# Reading a nanobody interface on a CYTH domain protein

A lone tryptophan sits on a strand of the target, within a site of helices, strands and loops that mixes charged and nonpolar side chains. The target is a CYTH domain-containing protein from Chloroflexota, possibly a single domain of it, and the binder is a nanobody (VHH).

Target sequence: MAGQNEVELKLYVRDLDAVRQRLESAGAVLVSPRTYERNVRYDDKSRSLSRRGDVLRLREDSRWRLTYKAGKGAVRGSDAVSRYEAEVEVSDFDTMHDILGRLGLSPYMVYEKYRTTYQLDGVEVVLDEMPYGNFVEIEGEAEAIQQVRLRLGLGEATAYRGGYTDLFERVRRKLKLKFTDLTFANFEQIDVPQSAFD

Starting nanobody: EVQLLESGGGEVQPGGSLRLSCAASGFTFSRKQMSWYRQAPGKQREWVSEIWLLDWTNYAESVKGRFTISRDNAKNTLYLQMSSLRAEDTAVYYCAKRVNDFVNQFARHWGQGTLVTVKP

All structures and mutation effects here are inferred from computed predictions rather than measured. Residues are numbered sequentially along each chain, not by an antibody scheme. Each trial mutates the best nanobody so far, called the incumbent, and is judged against it.

## Trial 1

Q: What does E50->Q in CDR2 do?

A: It sharply reduces predicted binding. E50 forms a salt bridge with target R38, whereas the variant cannot be placed reliably on the target. Glutamine keeps nearly the same shape, so the missing negative charge is the likely cause.

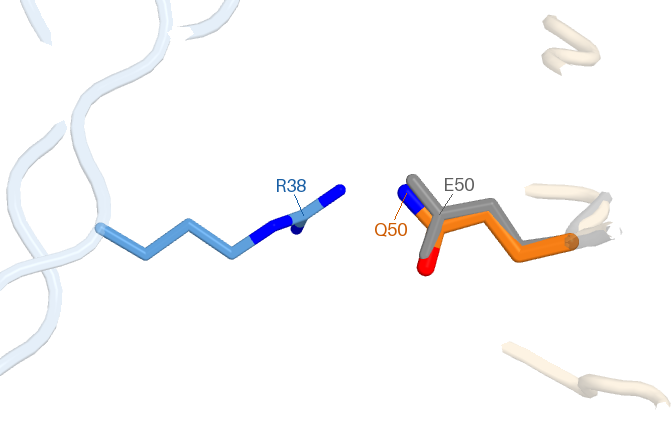
E50->Q is overlaid on the earlier pose near target R38, with the old side chain gray, the new one orange and target residues blue. Only one of the repeated predictions is pictured each time, with dashes for its possible hydrogen bonds; the discussion ignores those that don't recur across predictions.

## Trial 2

Q: How do R31->L and K32->H in CDR1 fare together?

A: Predicted binding is greatly reduced. In the incumbent, R31 pairs with target D98 and K32 with target D92; the variant has no dependable pose. Removing positive charge opposite these aspartates probably hurts, though the two mutations cannot be weighed separately.

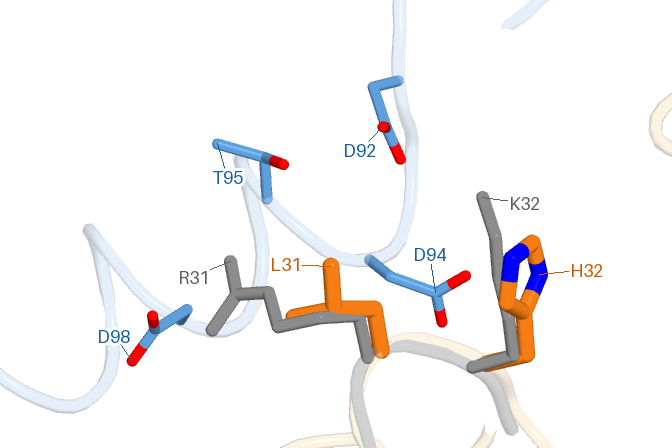
R31->L and K32->H are overlaid on the earlier pose beside target D92, D94, T95 and D98.

## Trial 3

Q: What if R31->L is paired with L53->D in CDR2?

A: The pair reduces predicted binding severely, leaving no convincing complex. R31 gives up its charge, and L53, which lies against target D94 and D98 and has a backbone hydrogen bond to H97, becomes acidic. Repulsion from that helix is plausible, but neither mutation is tested alone.

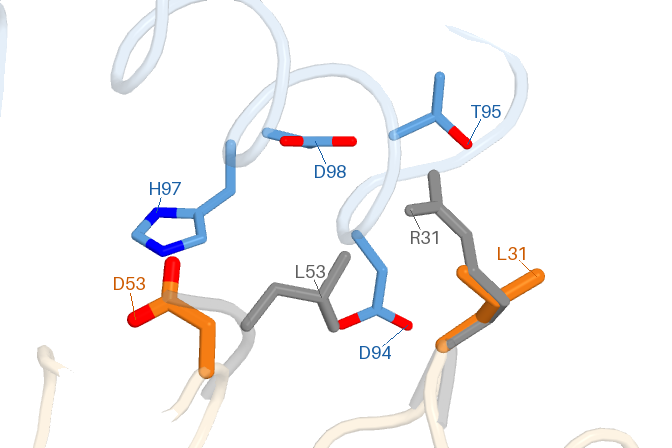
L53->D and R31->L are superimposed on the earlier pose with target D94, T95, H97 and D98.

## Trial 4

Q: What follows from N100->W in CDR3?

A: A large reduction in predicted binding follows. N100 rests against target W64, the site's tryptophan, and the variant's placement is uncertain. Two tryptophans can stack, but there may be too little room here for the second.

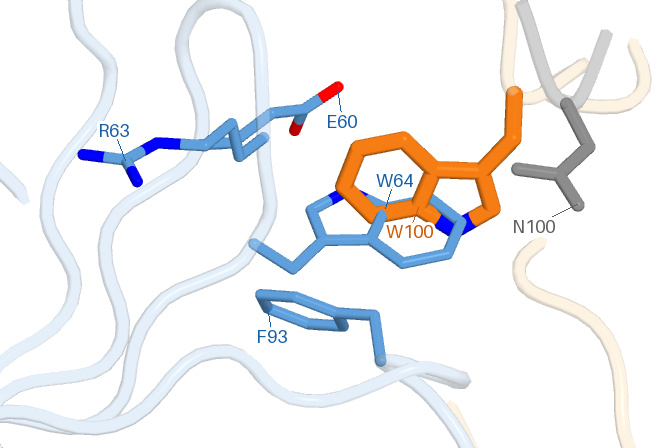
N100->W is laid onto the earlier pose near target E60, R63, W64 and F93.

## Trial 5

Q: How does the design respond to F102->P in CDR3?

A: Predicted binding is greatly improved, and this variant becomes the incumbent. Proline touches the same target residues as phenylalanine, S62, R63 and W64, so those contacts do not explain the gain. Its ring restricts the backbone and may hold CDR3 in a suitable shape. Elsewhere, binder Q105 reaches target E60, binder R98 is no longer close to the like charge of target R38, and binder K32 loses its salt bridge to target D92.

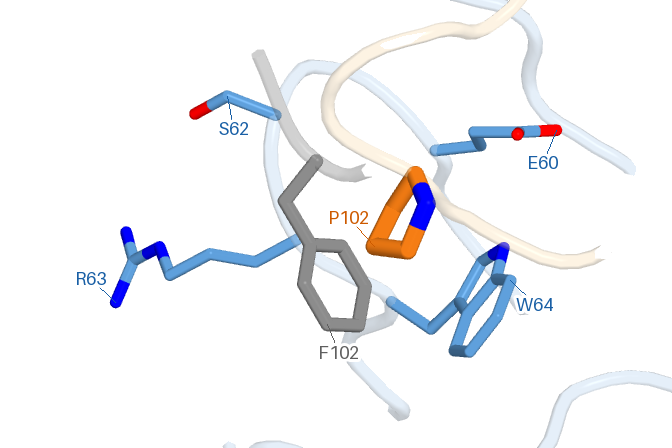
F102->P is shown with target E60, S62, R63 and W64.

## Trial 6

Q: What is the effect of W52->L in CDR2?

A: It reduces predicted binding heavily. W52 lies against target V40, F93, H97 and P107, and with leucine no reliable pose emerges. Leucine is hydrophobic too, but probably too small to span this patch between strand and helix.

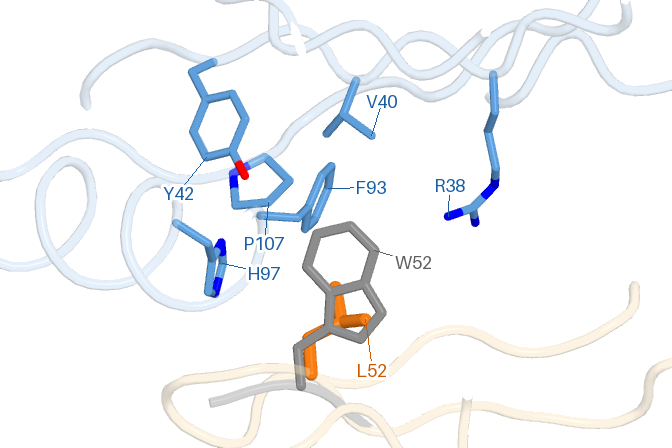
W52->L is overlaid on the earlier pose among target R38, V40, Y42, F93, H97 and P107.

## Trial 7

Q: What happens with K32->Y in CDR1 plus W52->N in CDR2?

A: Predicted binding is strongly reduced, with no trustworthy placement. By now K32 only grazes target D94, while W52 covers a largely nonpolar patch that a small polar asparagine should suit poorly. Trial 6 makes the lost tryptophan the likelier cause, although the tyrosine may contribute.

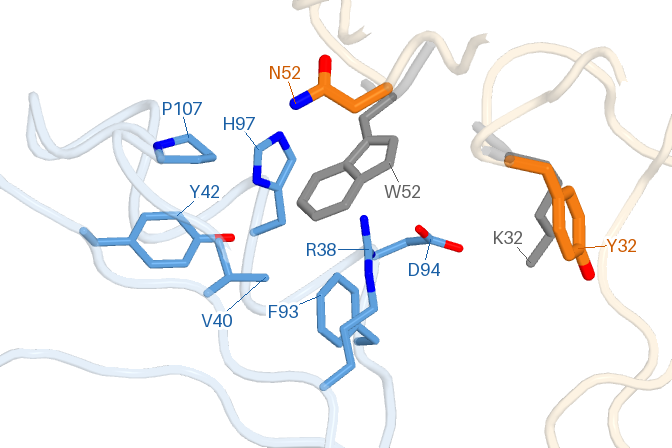
W52->N and K32->Y are superimposed on the earlier pose near target V40, F93, D94, H97 and P107.

## Trial 8

Q: Where do K32->R and Q33->S in CDR1 lead?

A: They improve predicted binding, and both enter the incumbent. K32 and Q33 only brush target D94. R32 forms salt bridges with target D92 and D94, while S33 hydrogen-bonds to D94 through both backbone and side chain. Binder R98 also gains a salt bridge to D94 and contact with target F93, though it nears target R38 again and other CDR3 residues shed some contacts. The network around D94 plausibly outweighs those costs, with credit belonging to the pair.

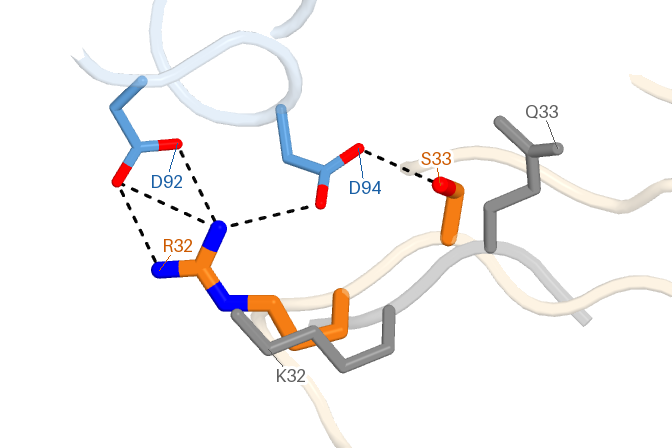
K32->R and Q33->S appear beside target D92 and D94.

## Trial 9

Q: What does F106->Y in CDR3 do?

A: Predicted binding is essentially unchanged, so F106 stays. Both rings contact target Y36 and E60, with tyrosine touching R38 in place of D61. Binder Q105 meanwhile loses contacts with target R63 and W64. The added hydroxyl seems to rearrange this region without net benefit.

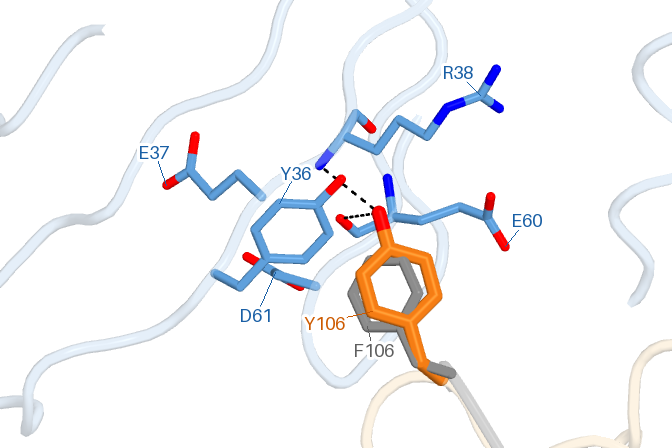
F106->Y is shown with target Y36, E37, R38, E60 and D61.

## Trial 10

Q: How do R31->K in CDR1 and R98->S in CDR3 fare?

A: Together they greatly reduce predicted binding. R31 loses its salt bridge to target D98, and R98 loses its bridges to target E60 and D94 along with its packing against F93. Each replacement merely skims D94. Serine, short and uncharged, is the more drastic change, but the trial does not isolate it.

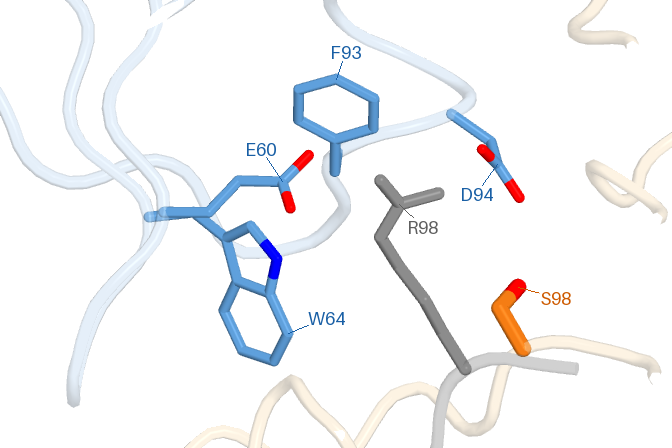
R98->S appears with target E60, W64, F93 and D94.

## Trial 11

Q: What comes of Q105->P in CDR3?

A: Predicted binding is improved, and the proline is carried forward. Q105 lies along target S62, R63 and W64 and hydrogen-bonds to W64. P105 gives up the hydrogen bonds but keeps the packing and extends it to target D61, while binder P102 picks up target S91. A stiffer, closely fitting loop may be worth more here than those polar bonds.

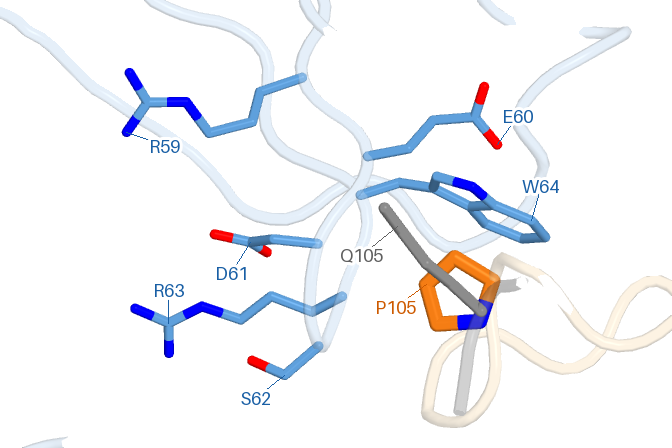
Q105->P is drawn alongside target residues R59 through W64.

## Trial 12

Q: What happens with R98->K in CDR3?

A: It leaves predicted binding about the same, and R98 remains. Lysine keeps the salt bridge to target E60 and the contact with F93. It loses the bridge to target D94 but also avoids the like charge of target R38, and these effects may cancel.

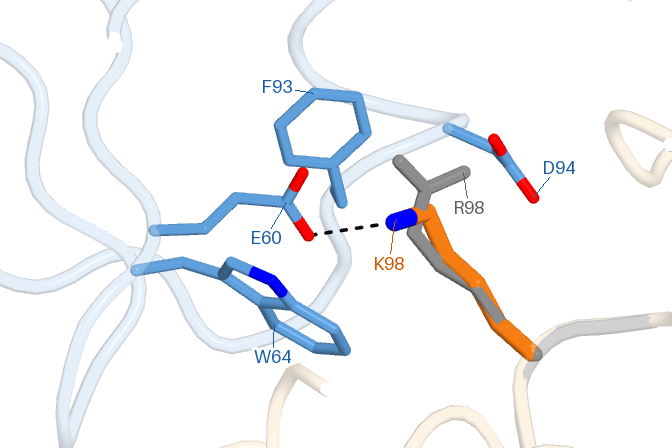
R98->K is shown near target E60, W64, F93 and D94.

## Trial 13

Q: How does V103->L in CDR3 compare with the incumbent?

A: Predicted binding is effectively unchanged, so the mutation is not kept. Valine scarcely reaches target S62, whereas the longer leucine rests against target R63. The salt bridge from binder R31 to target D98 disappears, suggesting that it is either dispensable or offset by the new contact.

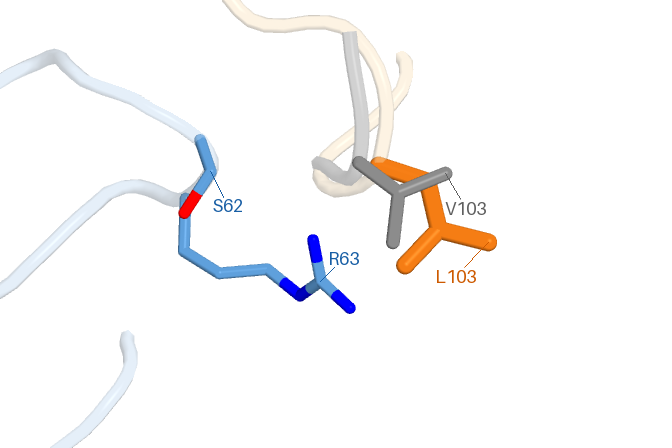
V103->L appears next to target S62 and R63.

## Trial 14

Q: What results from R32->G in CDR1 combined with R98->K?

A: Predicted binding is reduced. Glycine loses the salt bridges to target D92 and D94, and neighbouring binder S33 loses its backbone hydrogen bond to D94. K98 still pairs with target E60 and touches F93, now with W64 as well. Since R98->K alone is neutral, R32->G probably accounts for the decline.

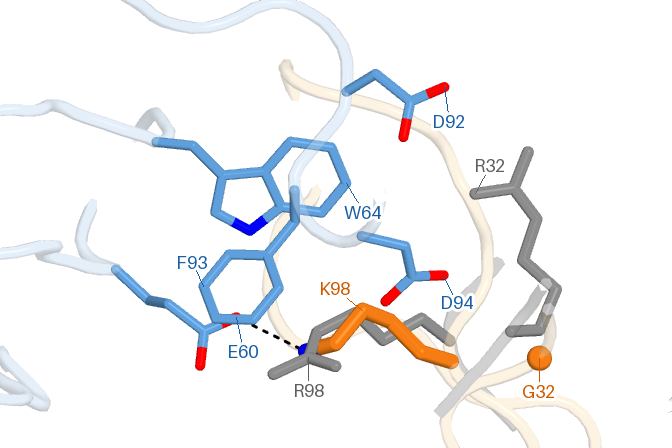
R98->K and R32->G are shown with target E60, W64, D92, F93 and D94.

## Trial 15

Q: What is the effect of W56->L in CDR2?

A: The mutation sharply reduces predicted binding. Both side chains sit against target P107, so the contacts offer no clear explanation. One possibility is that a flat aromatic face fits the proline ring better than a branched side chain does.

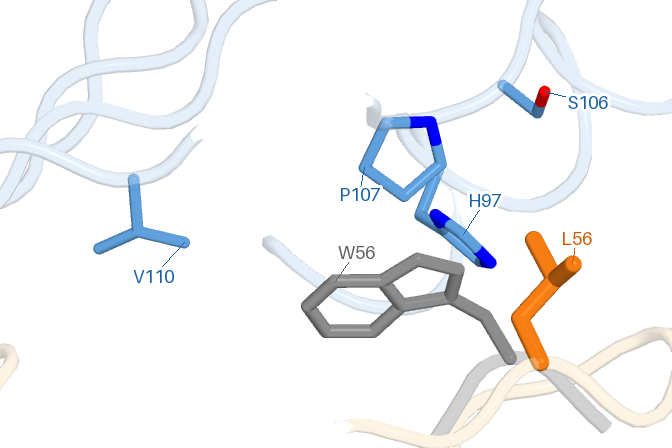
W56->L is drawn with target H97, S106, P107 and V110.

## Trial 16

Q: How does the design respond to S33->K in CDR1?

A: Predicted binding is reduced by a wide margin. The backbone hydrogen bond to target D94 survives, but the side-chain bond is lost, and lysine brings its positive charge close to target R38. CDR3 contacts shift too. Repulsion and added length are likely causes, in a spot that seems to suit a small, neutral side chain.

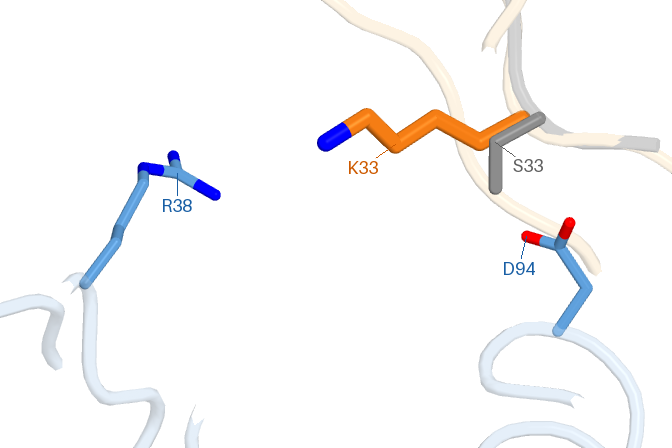
S33->K appears with target R38 and D94.

## Trial 17

Q: What does L54->G in CDR2 do?

A: Predicted binding holds about level, and the incumbent stands. L54 touches target G101, while glycine makes no consistent contact. That bit of packing apparently contributes little.

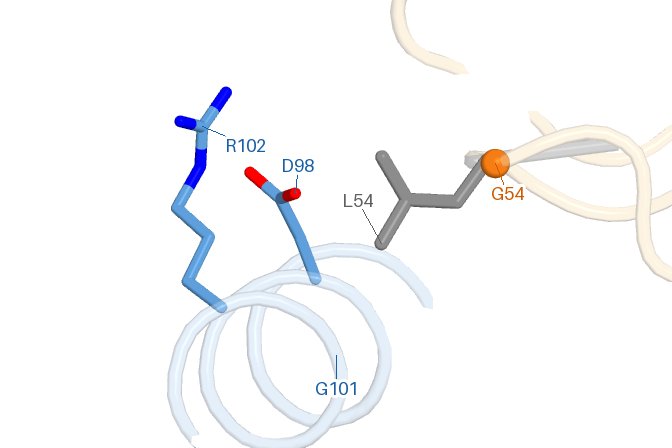
L54->G is shown near target D98, G101 and R102.

## The resulting design

The best design carries K32->R, Q33->S, F102->P and Q105->P, and its predicted binding is greatly improved over the start, with a confidently modelled interface.

Final nanobody: EVQLLESGGGEVQPGGSLRLSCAASGFTFSRRSMSWYRQAPGKQREWVSEIWLLDWTNYAESVKGRFTISRDNAKNTLYLQMSSLRAEDTAVYYCAKRVNDPVNPFARHWGQGTLVTVKP

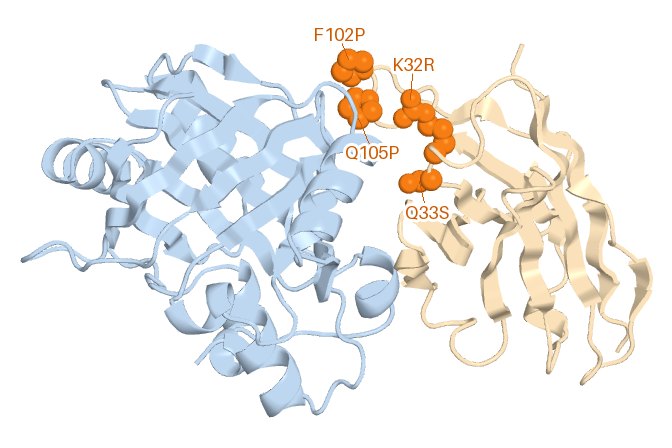
The whole final complex shows the target in pale blue and the binder in pale orange, with side chains that differ from the start as orange spheres.

## What the target wants from a binder

In CDR2, the predictions favor a negative charge at binder position 50, opposite target R38, and tryptophans at 52 and 56 over the patch formed by target V40, F93, H97 and P107. Leucine replaces neither ring.

Facing target D92, D94 and E60, they favor arginine at binder position 32 together with a small hydrogen-bonding serine at 33, and a long positive side chain at 98, either arginine or lysine. Near target W64 and the adjoining loop, they favor prolines at binder positions 102 and 105. Positions 54, 103 and 106 each tolerate the one substitution tried.

The predictions argue against tryptophan at binder position 100, lysine at 33 and probably glycine at 32. Aspartate at 53 and replacements of R31 also warrant caution, though they appear only in paired mutations.